# A nanobody against a phage tail protein

Target, a phage tail protein (possibly one domain of it): MAKKKPDLRALALAPNAGFRSKTVTVPEWGDVTVTLREPSAEAWGHWQAMTLPKEGEEDTTLSIAEKTHRNIRGDVVLFIDVLRDENGDPVFTEDDIDTVADIYGPVHSRLLHQALELMASQADAEKK

Starting nanobody, numbered sequentially along the chain: EVQLVESGGGLVQAGGSLRLSCVASGITFGLDALAWYRQPPGNERDWVATIAGELIRYADSVKGRFTVSRDNAKNTLYLQMNSLEPEDTATYYCWDYFGDIWGQGTLVTVSS

Predicted complex (target, then binder):
Amino acid sequence: MAKKKPDLRALALAPNAGFRSKTVTVPEWGDVTVTLREPSAEAWGHWQAMTLPKEGEEDTTLSIAEKTHRNIRGDVVLFIDVLRDENGDPVFTEDDIDTVADIYGPVHSRLLHQALELMASQADAEKK
Amino acid sequence: EVQLVESGGGLVQAGGSLRLSCVASGITFGLDALAWYRQPPGNERDWVATIAGELIRYADSVKGRFTVSRDNAKNTLYLQMNSLEPEDTATYYCWDYFGDIWGQGTLVTVSS
């Protein structure tokens, strides 16, 4: 049985204390290790602003190509939030959205979905 | 294969309540980022509510009257609609962002 940490207040106030996270190895990037954490409520808010129409705006006015471009940027907003270095700090910032969107591919999508799985593991525990 | 199926629509008097369900089957990425939309007769599809992670948002026109929730054990998204008004008459759709999948819709008619 793991022992309690000595300073509960400091642990609870740590920048990522409210988030589940996991470490993964990325073979495509030379076997680097990254930390993935579940998306924040703020990131989901930015995602919604980017992907959902404003009240009264019709989603059906966009072509398939325009919807795809929008959704890539929605994915990037989440990806930037979940990808962390070994200290729990962001690797990218909001200034990087366009740059990341230009190279966003299956590896990035896989990492995002692995981060989203942290939310599903909570849901599995609640099925009882 | 992957489907969203809405149900629970029907005819209801103004001031009444309905609860809509959206059941997901054949899930590849589940119920992580889901939304309700509605399409009034002869009009465009309008956003109603979003549930994504811990984020829950509502369109101003339904705020305080509608509540979205989900039951992950049943792969079901719910929309509880209270204090219904004739302007709420529409076909209601659920939408899954990651799967880019719409349900077929369930009709809600609110009579005065």

All structures and binding outcomes here were computed by a model, and none was measured.

## CDR3 and CDR2 along the target's helices

The first design, Y97A in the binder's CDR3, was predicted to be very harmful. The tyrosine had rested against target W47, T51 and N71, with hydrogen bonds to D75 and to the backbone at N71 and D75. Alanine has neither the ring nor the hydroxyl for that job, and the model could no longer place the binder reliably.

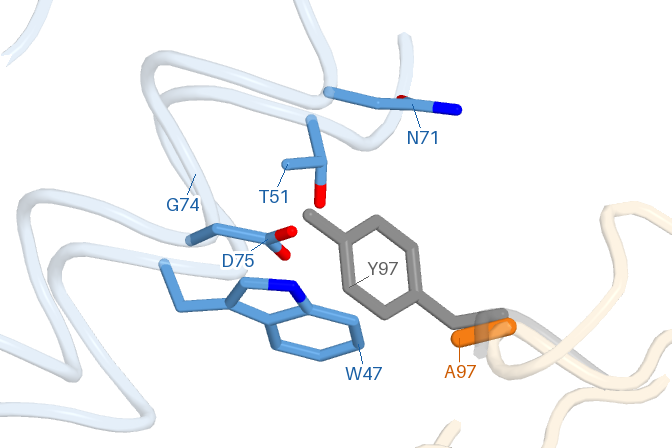
Y97A overlaid on the parent pose near target W47, T51, N71 and D75, with the old side chain gray, the new one orange and target residues blue. The close-ups each come from a single predicted structure, whose polar contacts are dashed; the text follows the consensus of the predictions, so the two can differ.

Combining F29I in CDR1, L55Y in CDR2 and Y97V was expected to reduce affinity sharply. In the parent sequence, binder F29 lay against target H113 and L116, and binder L55 against target W44 and G45. No dependable pose emerged. Valine cannot supply Y97's hydrogen bonds, which may have been enough, but the changes could not be judged separately.

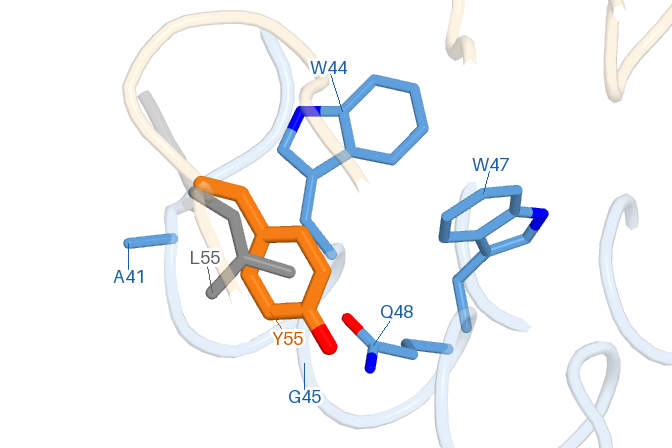
L55Y overlaid on the parent pose, beside target A41, W44, G45 and Q48.

Y97K was predicted to impair binding severely, and it too left the pose uncertain. Lysine could in principle pair with the target's acidic D75, but a flexible, charged chain is probably a poor substitute for a flat ring against target W47.

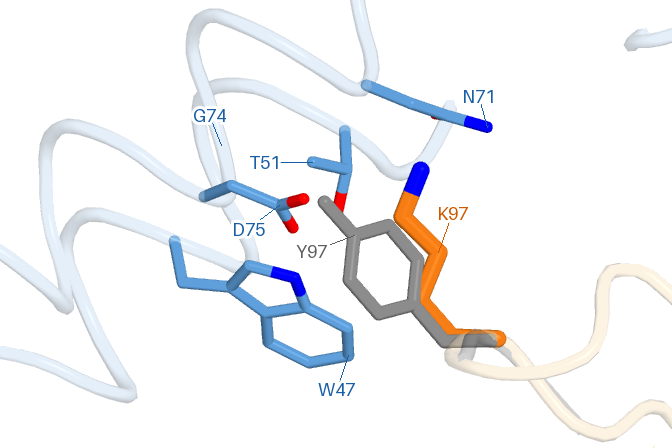
Y97K overlaid on the parent pose, among target W47, T51, N71 and D75.

With L55H, binding was predicted to diminish greatly. Leucine had covered target W44 and G45, a largely nonpolar patch where glycine leaves the helix surface exposed. Histidine's small, polar ring may have covered it poorly, although there was no reliable structure in which to check.

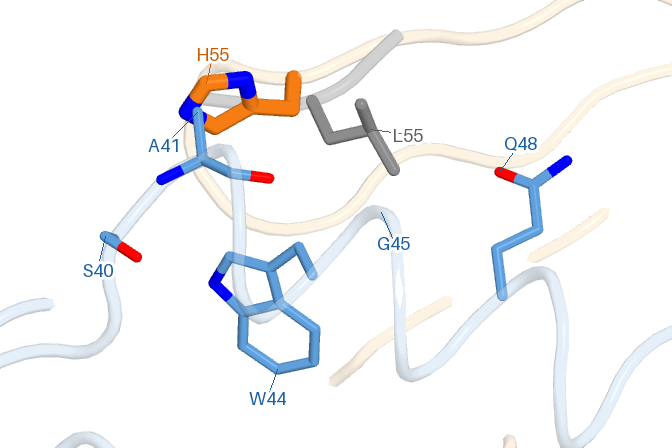
L55H overlaid on the parent pose, near target A41, W44, G45 and Q48.

## The flanks of the site in CDR1 and CDR2

F29Y was predicted to be harmless but no real gain. The new ring stayed on target H113 and let go of L116. Elsewhere, binder D32 met target M119, binder F98 met target L78, and binder E44 formed a hydrogen bond to target T60. These adjustments apparently evened out, and the parent sequence kept its phenylalanine.

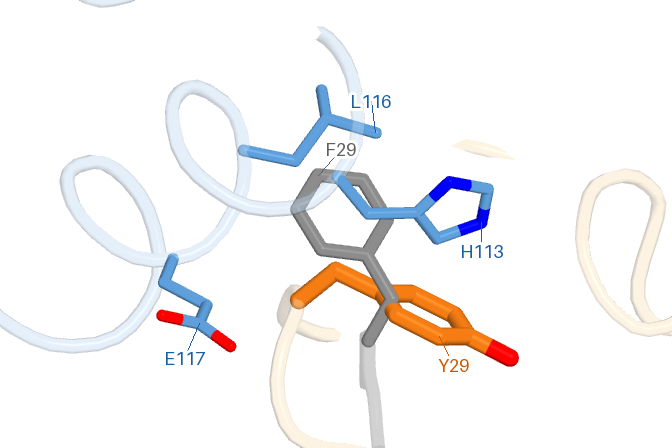
F29Y near target H113, L116 and E117, with the old binder overlaid on the new pose.

The CDR2 change R57N was predicted to improve binding, and this design became the parent sequence. Arginine had leaned on target Q48, whereas the shorter, neutral asparagine only grazed it. Less contact does not explain a gain, though a long, positively charged side chain may have cost more to hold there than it returned.

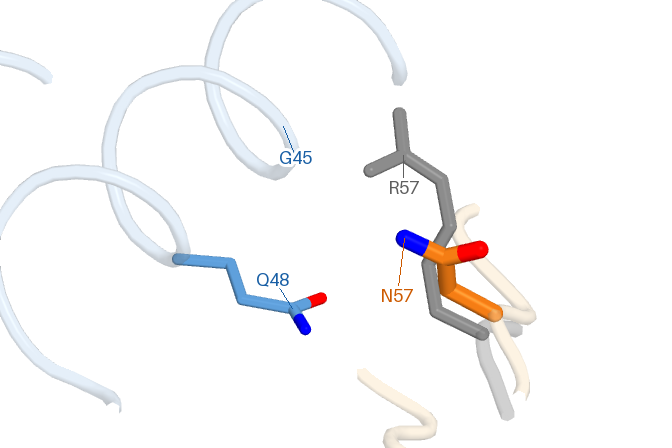
R57N beside target G45 and Q48.

D32W, in CDR1, was expected to reduce affinity substantially. The aspartate had made no consistent contact with the target, and with tryptophan the model found no convincing pose. No lost contact accounted for this; perhaps the bulky ring could not be accommodated in this parent sequence.

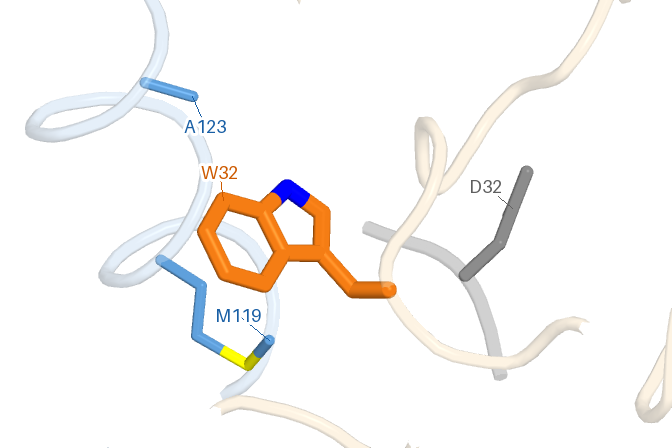
D32W overlaid on the parent pose, near target M119 and A123.

## The three loops and their surroundings

Y97S was predicted to be highly harmful. Serine retains a hydroxyl, but holds it too near the backbone to be likely to reach target D75 and N71 as tyrosine did. It also has no ring to lay against target W47 and T51, and the binder's placement became unreliable.

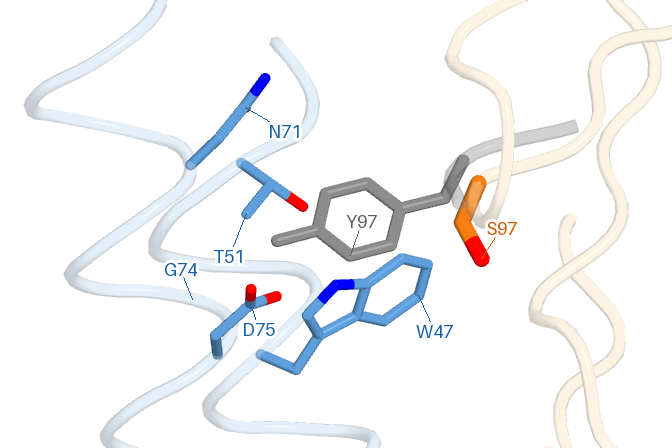
Y97S overlaid on the parent pose, among target W47, T51, N71 and D75.

G30Y, in CDR1, was predicted to leave binding about the same. Glycine had only brushed target A120, and tyrosine settled against it. Covering one small side chain at the rim evidently offered little, and the change was not kept.

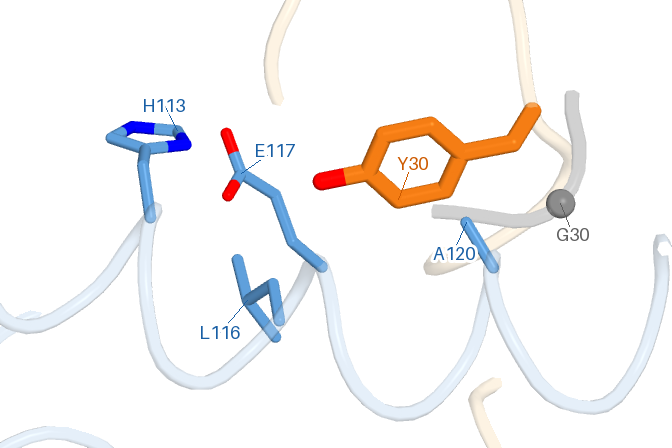
G30Y near target H113, L116, E117 and A120.

Together, I56T, N57R and G99A were predicted to impair binding. Binder positions 56 and 99 had no lasting target contact before or after, while the restored arginine leaned on target Q48 again. Arginine was a reasonable suspect, given the earlier result at 57, but the other two changes may have contributed.

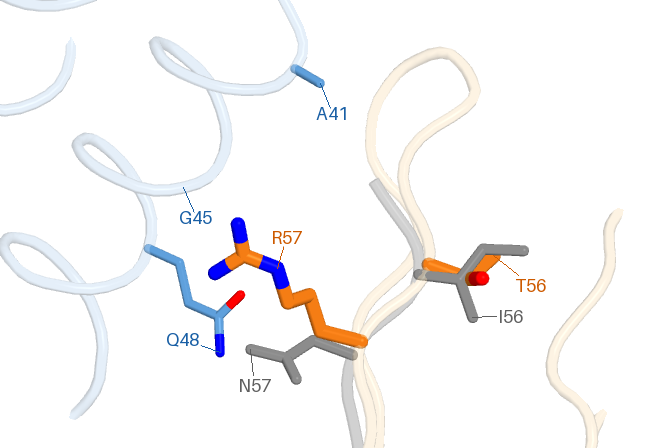
N57R and I56T, with target A41, G45 and Q48.

A design carrying A35V, Y97L and F98M was predicted to diminish binding markedly. Binder A35 had not engaged the target, but F98 had sat against target W44 and L116. Both neighbouring CDR3 rings were thus removed, along with Y97's hydrogen bonds, and no trustworthy pose remained. Losing Y97 could have sufficed, so this said little about methionine at 98.

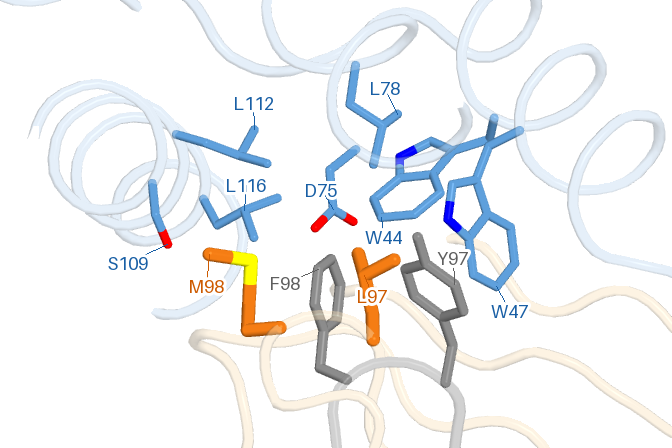
Y97L and F98M, with target W44, W47, D75, L78 and L116.

## CDR2 around target W44 and E55

The triple change A52Y, G53Y and L55Y was expected to reduce affinity drastically. Binder A52 had fitted against target W44 and W47, G53 had skimmed target W44 and M119, and L55 had covered target W44 and G45. Three tyrosines may have overcrowded this short stretch, but the pose was uncertain and no single change could be blamed.

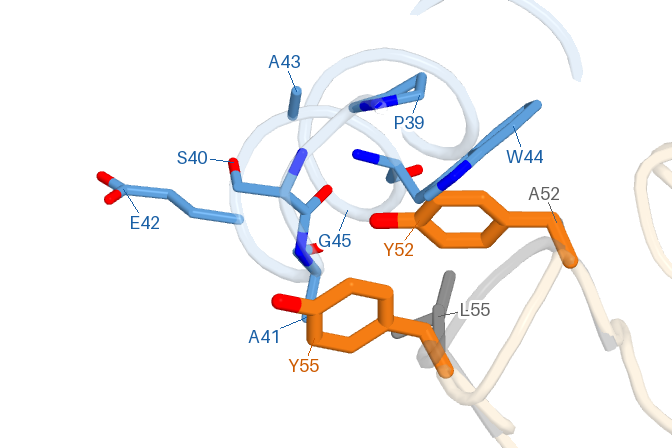
A52Y and L55Y overlaid on the parent pose, near target A41, W44 and G45.

A59Y was predicted to be strongly harmful. In this parent sequence the alanine had no steady contact, and the tyrosine made only a glancing one with E55 in a target loop. Binder Y97 also gained packing against target D75. These contacts did not explain so large a loss.

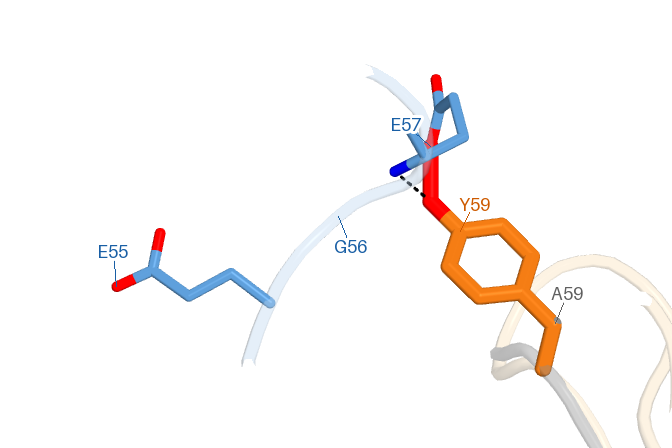
A59Y beside target E55, G56 and E57, with the old binder overlaid on the new pose.

On its own, A52H was predicted to impair binding greatly, and it yielded no reliable pose. Alanine's methyl group had nestled against target W44 and W47. Both designs that put a ring here fared badly, suggesting that the two tryptophans leave room only for something small.

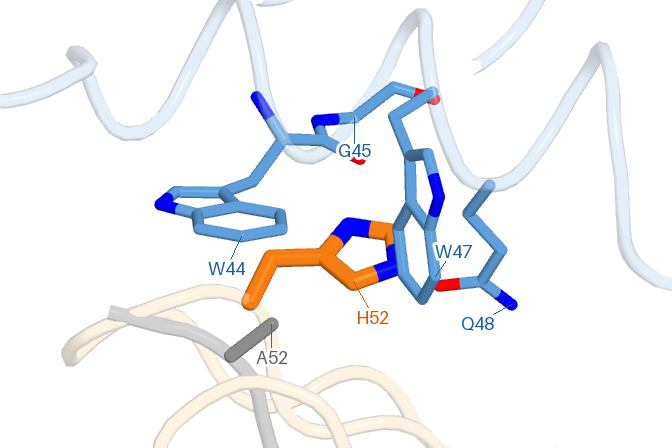
A52H overlaid on the parent pose, near target W44, G45, W47 and Q48.

As a single change, L55Y was predicted to boost binding, and it joined N57 in the parent sequence. Tyrosine kept leucine's contacts with target W44 and G45, extended to A41 and formed a hydrogen bond to Q48. Its broad ring and distant hydroxyl plausibly gave it coverage and reach that histidine lacked. The earlier designs containing L55Y had probably suffered from their accompanying changes.

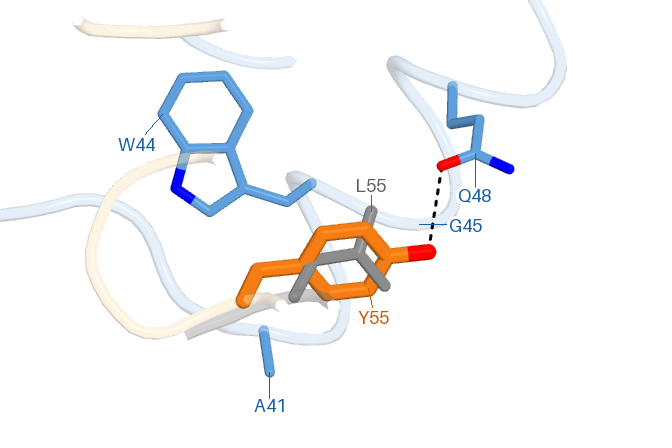
L55Y among target A41, W44, G45 and Q48.

## The CDR3 ring and the CDR1 edge

Y97F was expected to reduce affinity by a wide margin. Phenylalanine still lay against target W47, T51 and N71, but the hydrogen bonds to D75 and the target backbone were gone. Binder T50 also lost its packing on target Q48, as did binder Y55 on target A41. Since only the hydroxyl had been removed, this was the clearest sign that the site needed the polar tip as well as the ring.

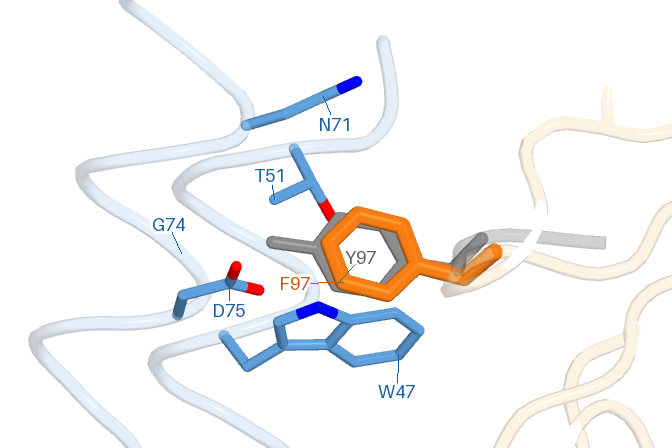
Y97F among target W47, T51, N71 and D75.

The combination of D32W, N57D and G99S was predicted to be helpful, and all three changes entered the parent sequence. Where binder D32 had only grazed target W44, L116 and M119, tryptophan rested on H113, L116 and M119, a mostly nonpolar surface suited to a large ring. Binder D57 still just brushed target Q48, and S99 made no steady contact. Binder Y55 gave up its contact with target A41 and its hydrogen bond to Q48.

Tryptophan's new packing was a tempting explanation, but this design did not isolate it. D32W alone had been predicted to be very harmful, so its value seemed to depend on context, which now included binder Y55, D57 and S99.

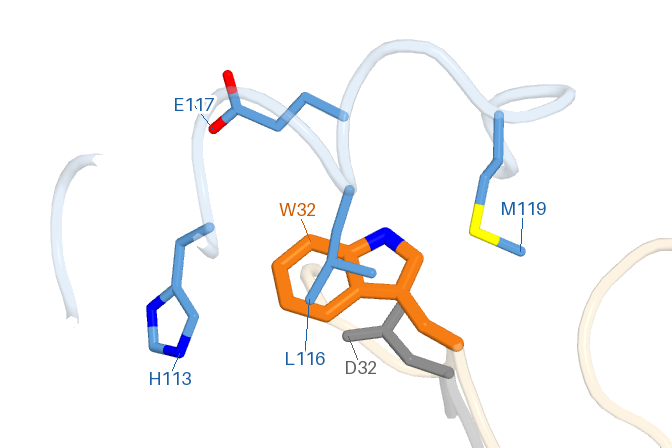
D32W against target H113, L116, E117 and M119.

## CDR2 at positions 56 and 55

I56T was predicted to have essentially no effect on binding and was not carried forward. Neither isoleucine nor threonine made steady contact with the target. This hinted that I56T had not caused the loss in its earlier combination, although the parent sequence had since changed.

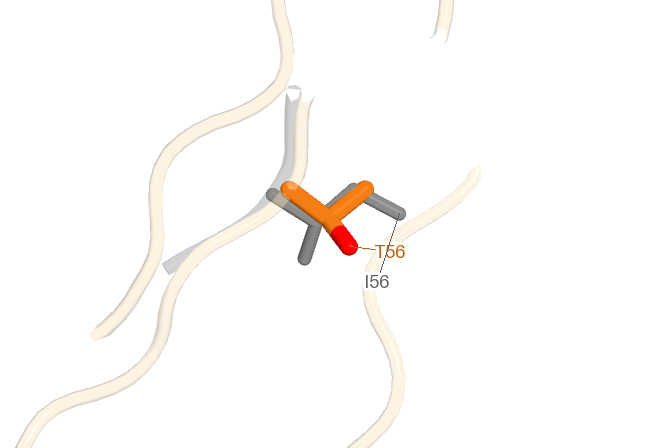
I56T, with no target residue close enough to be drawn.

The reversal Y55L was predicted to diminish binding steeply. Tyrosine had lain against target W44, G45 and Q48, but the pose shifted and leucine landed on target H113 and L116 instead. Binder W32 lost target H113, and the binder's framework W47 lost target Q48. Both designs pairing W32 with L55 fared badly, suggesting that Y55 helped hold the binder in an orientation that could accommodate the tryptophan.

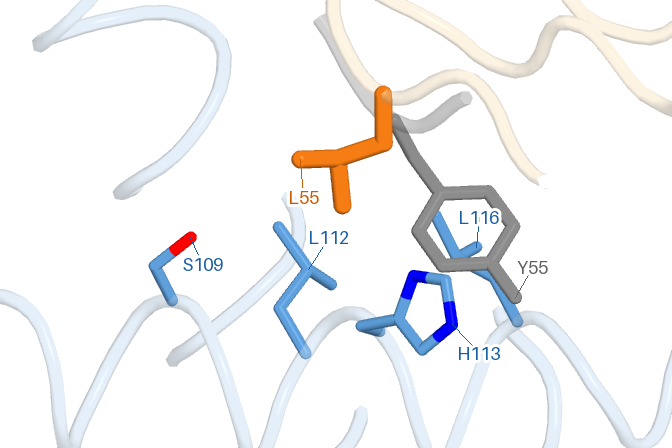
Y55L near target S109, L112, H113 and L116, with the old binder overlaid on the new pose.

## The whole interface

The best design overall differed from the start by D32W, L55Y, R57D and G99S. It was predicted to bind far better than the starting nanobody, with moderate confidence in its modelled interface.

Final sequence: EVQLVESGGGLVQAGGSLRLSCVASGITFGLWALAWYRQPPGNERDWVATIAGEYIDYADSVKGRFTVSRDNAKNTLYLQMNSLEPEDTATYYCWDYFSDIWGQGTLVTVSS

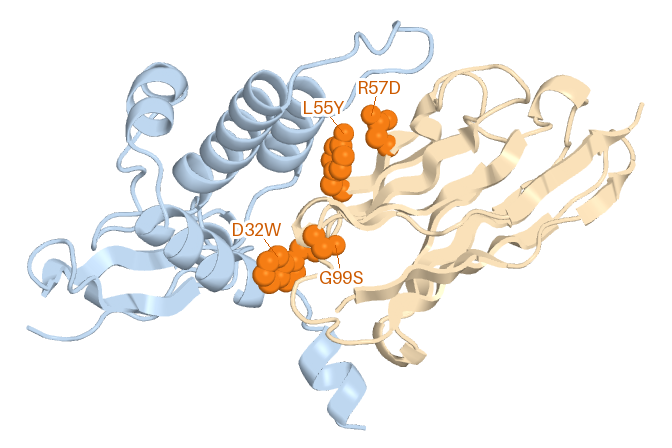
The final complex, with the target pale blue, the binder pale orange and the side chains that differ from the start shown as orange spheres.

The predictions favored tyrosine at binder position 97 above all, with its ring against target W47 and T51 and its hydrogen bonds to D75 and the N71 backbone. Every replacement tried fared badly, even phenylalanine. Next door, binder F98 spanned target W44 and L116, though it was never changed alone. Also present in the final interface, but untested, were binder A33 on target W44 and W47, T50 on W47 and Q48, W95 on L52, and S61 hydrogen-bonded to E55.

Around target W44, the model preferred a small alanine at binder 52 and a tyrosine at 55, lying across target W44, G45 and Q48. At binder 57 it favored a short polar side chain over arginine. Tryptophan at binder 32 covered target H113, L116 and M119, but was favored only in company with Y55, D57 and S99.

The changes to avoid, by these predictions, were rings at binder 52, histidine at 55, tyrosine at 59, W32 paired with L55, and any loss of Y97. The substitutions tried singly at binder 29, 30 and 56 made little difference. Extra contact alone was a poor guide, and the favored designs added nonpolar coverage while preserving Y97's hydrogen bonding.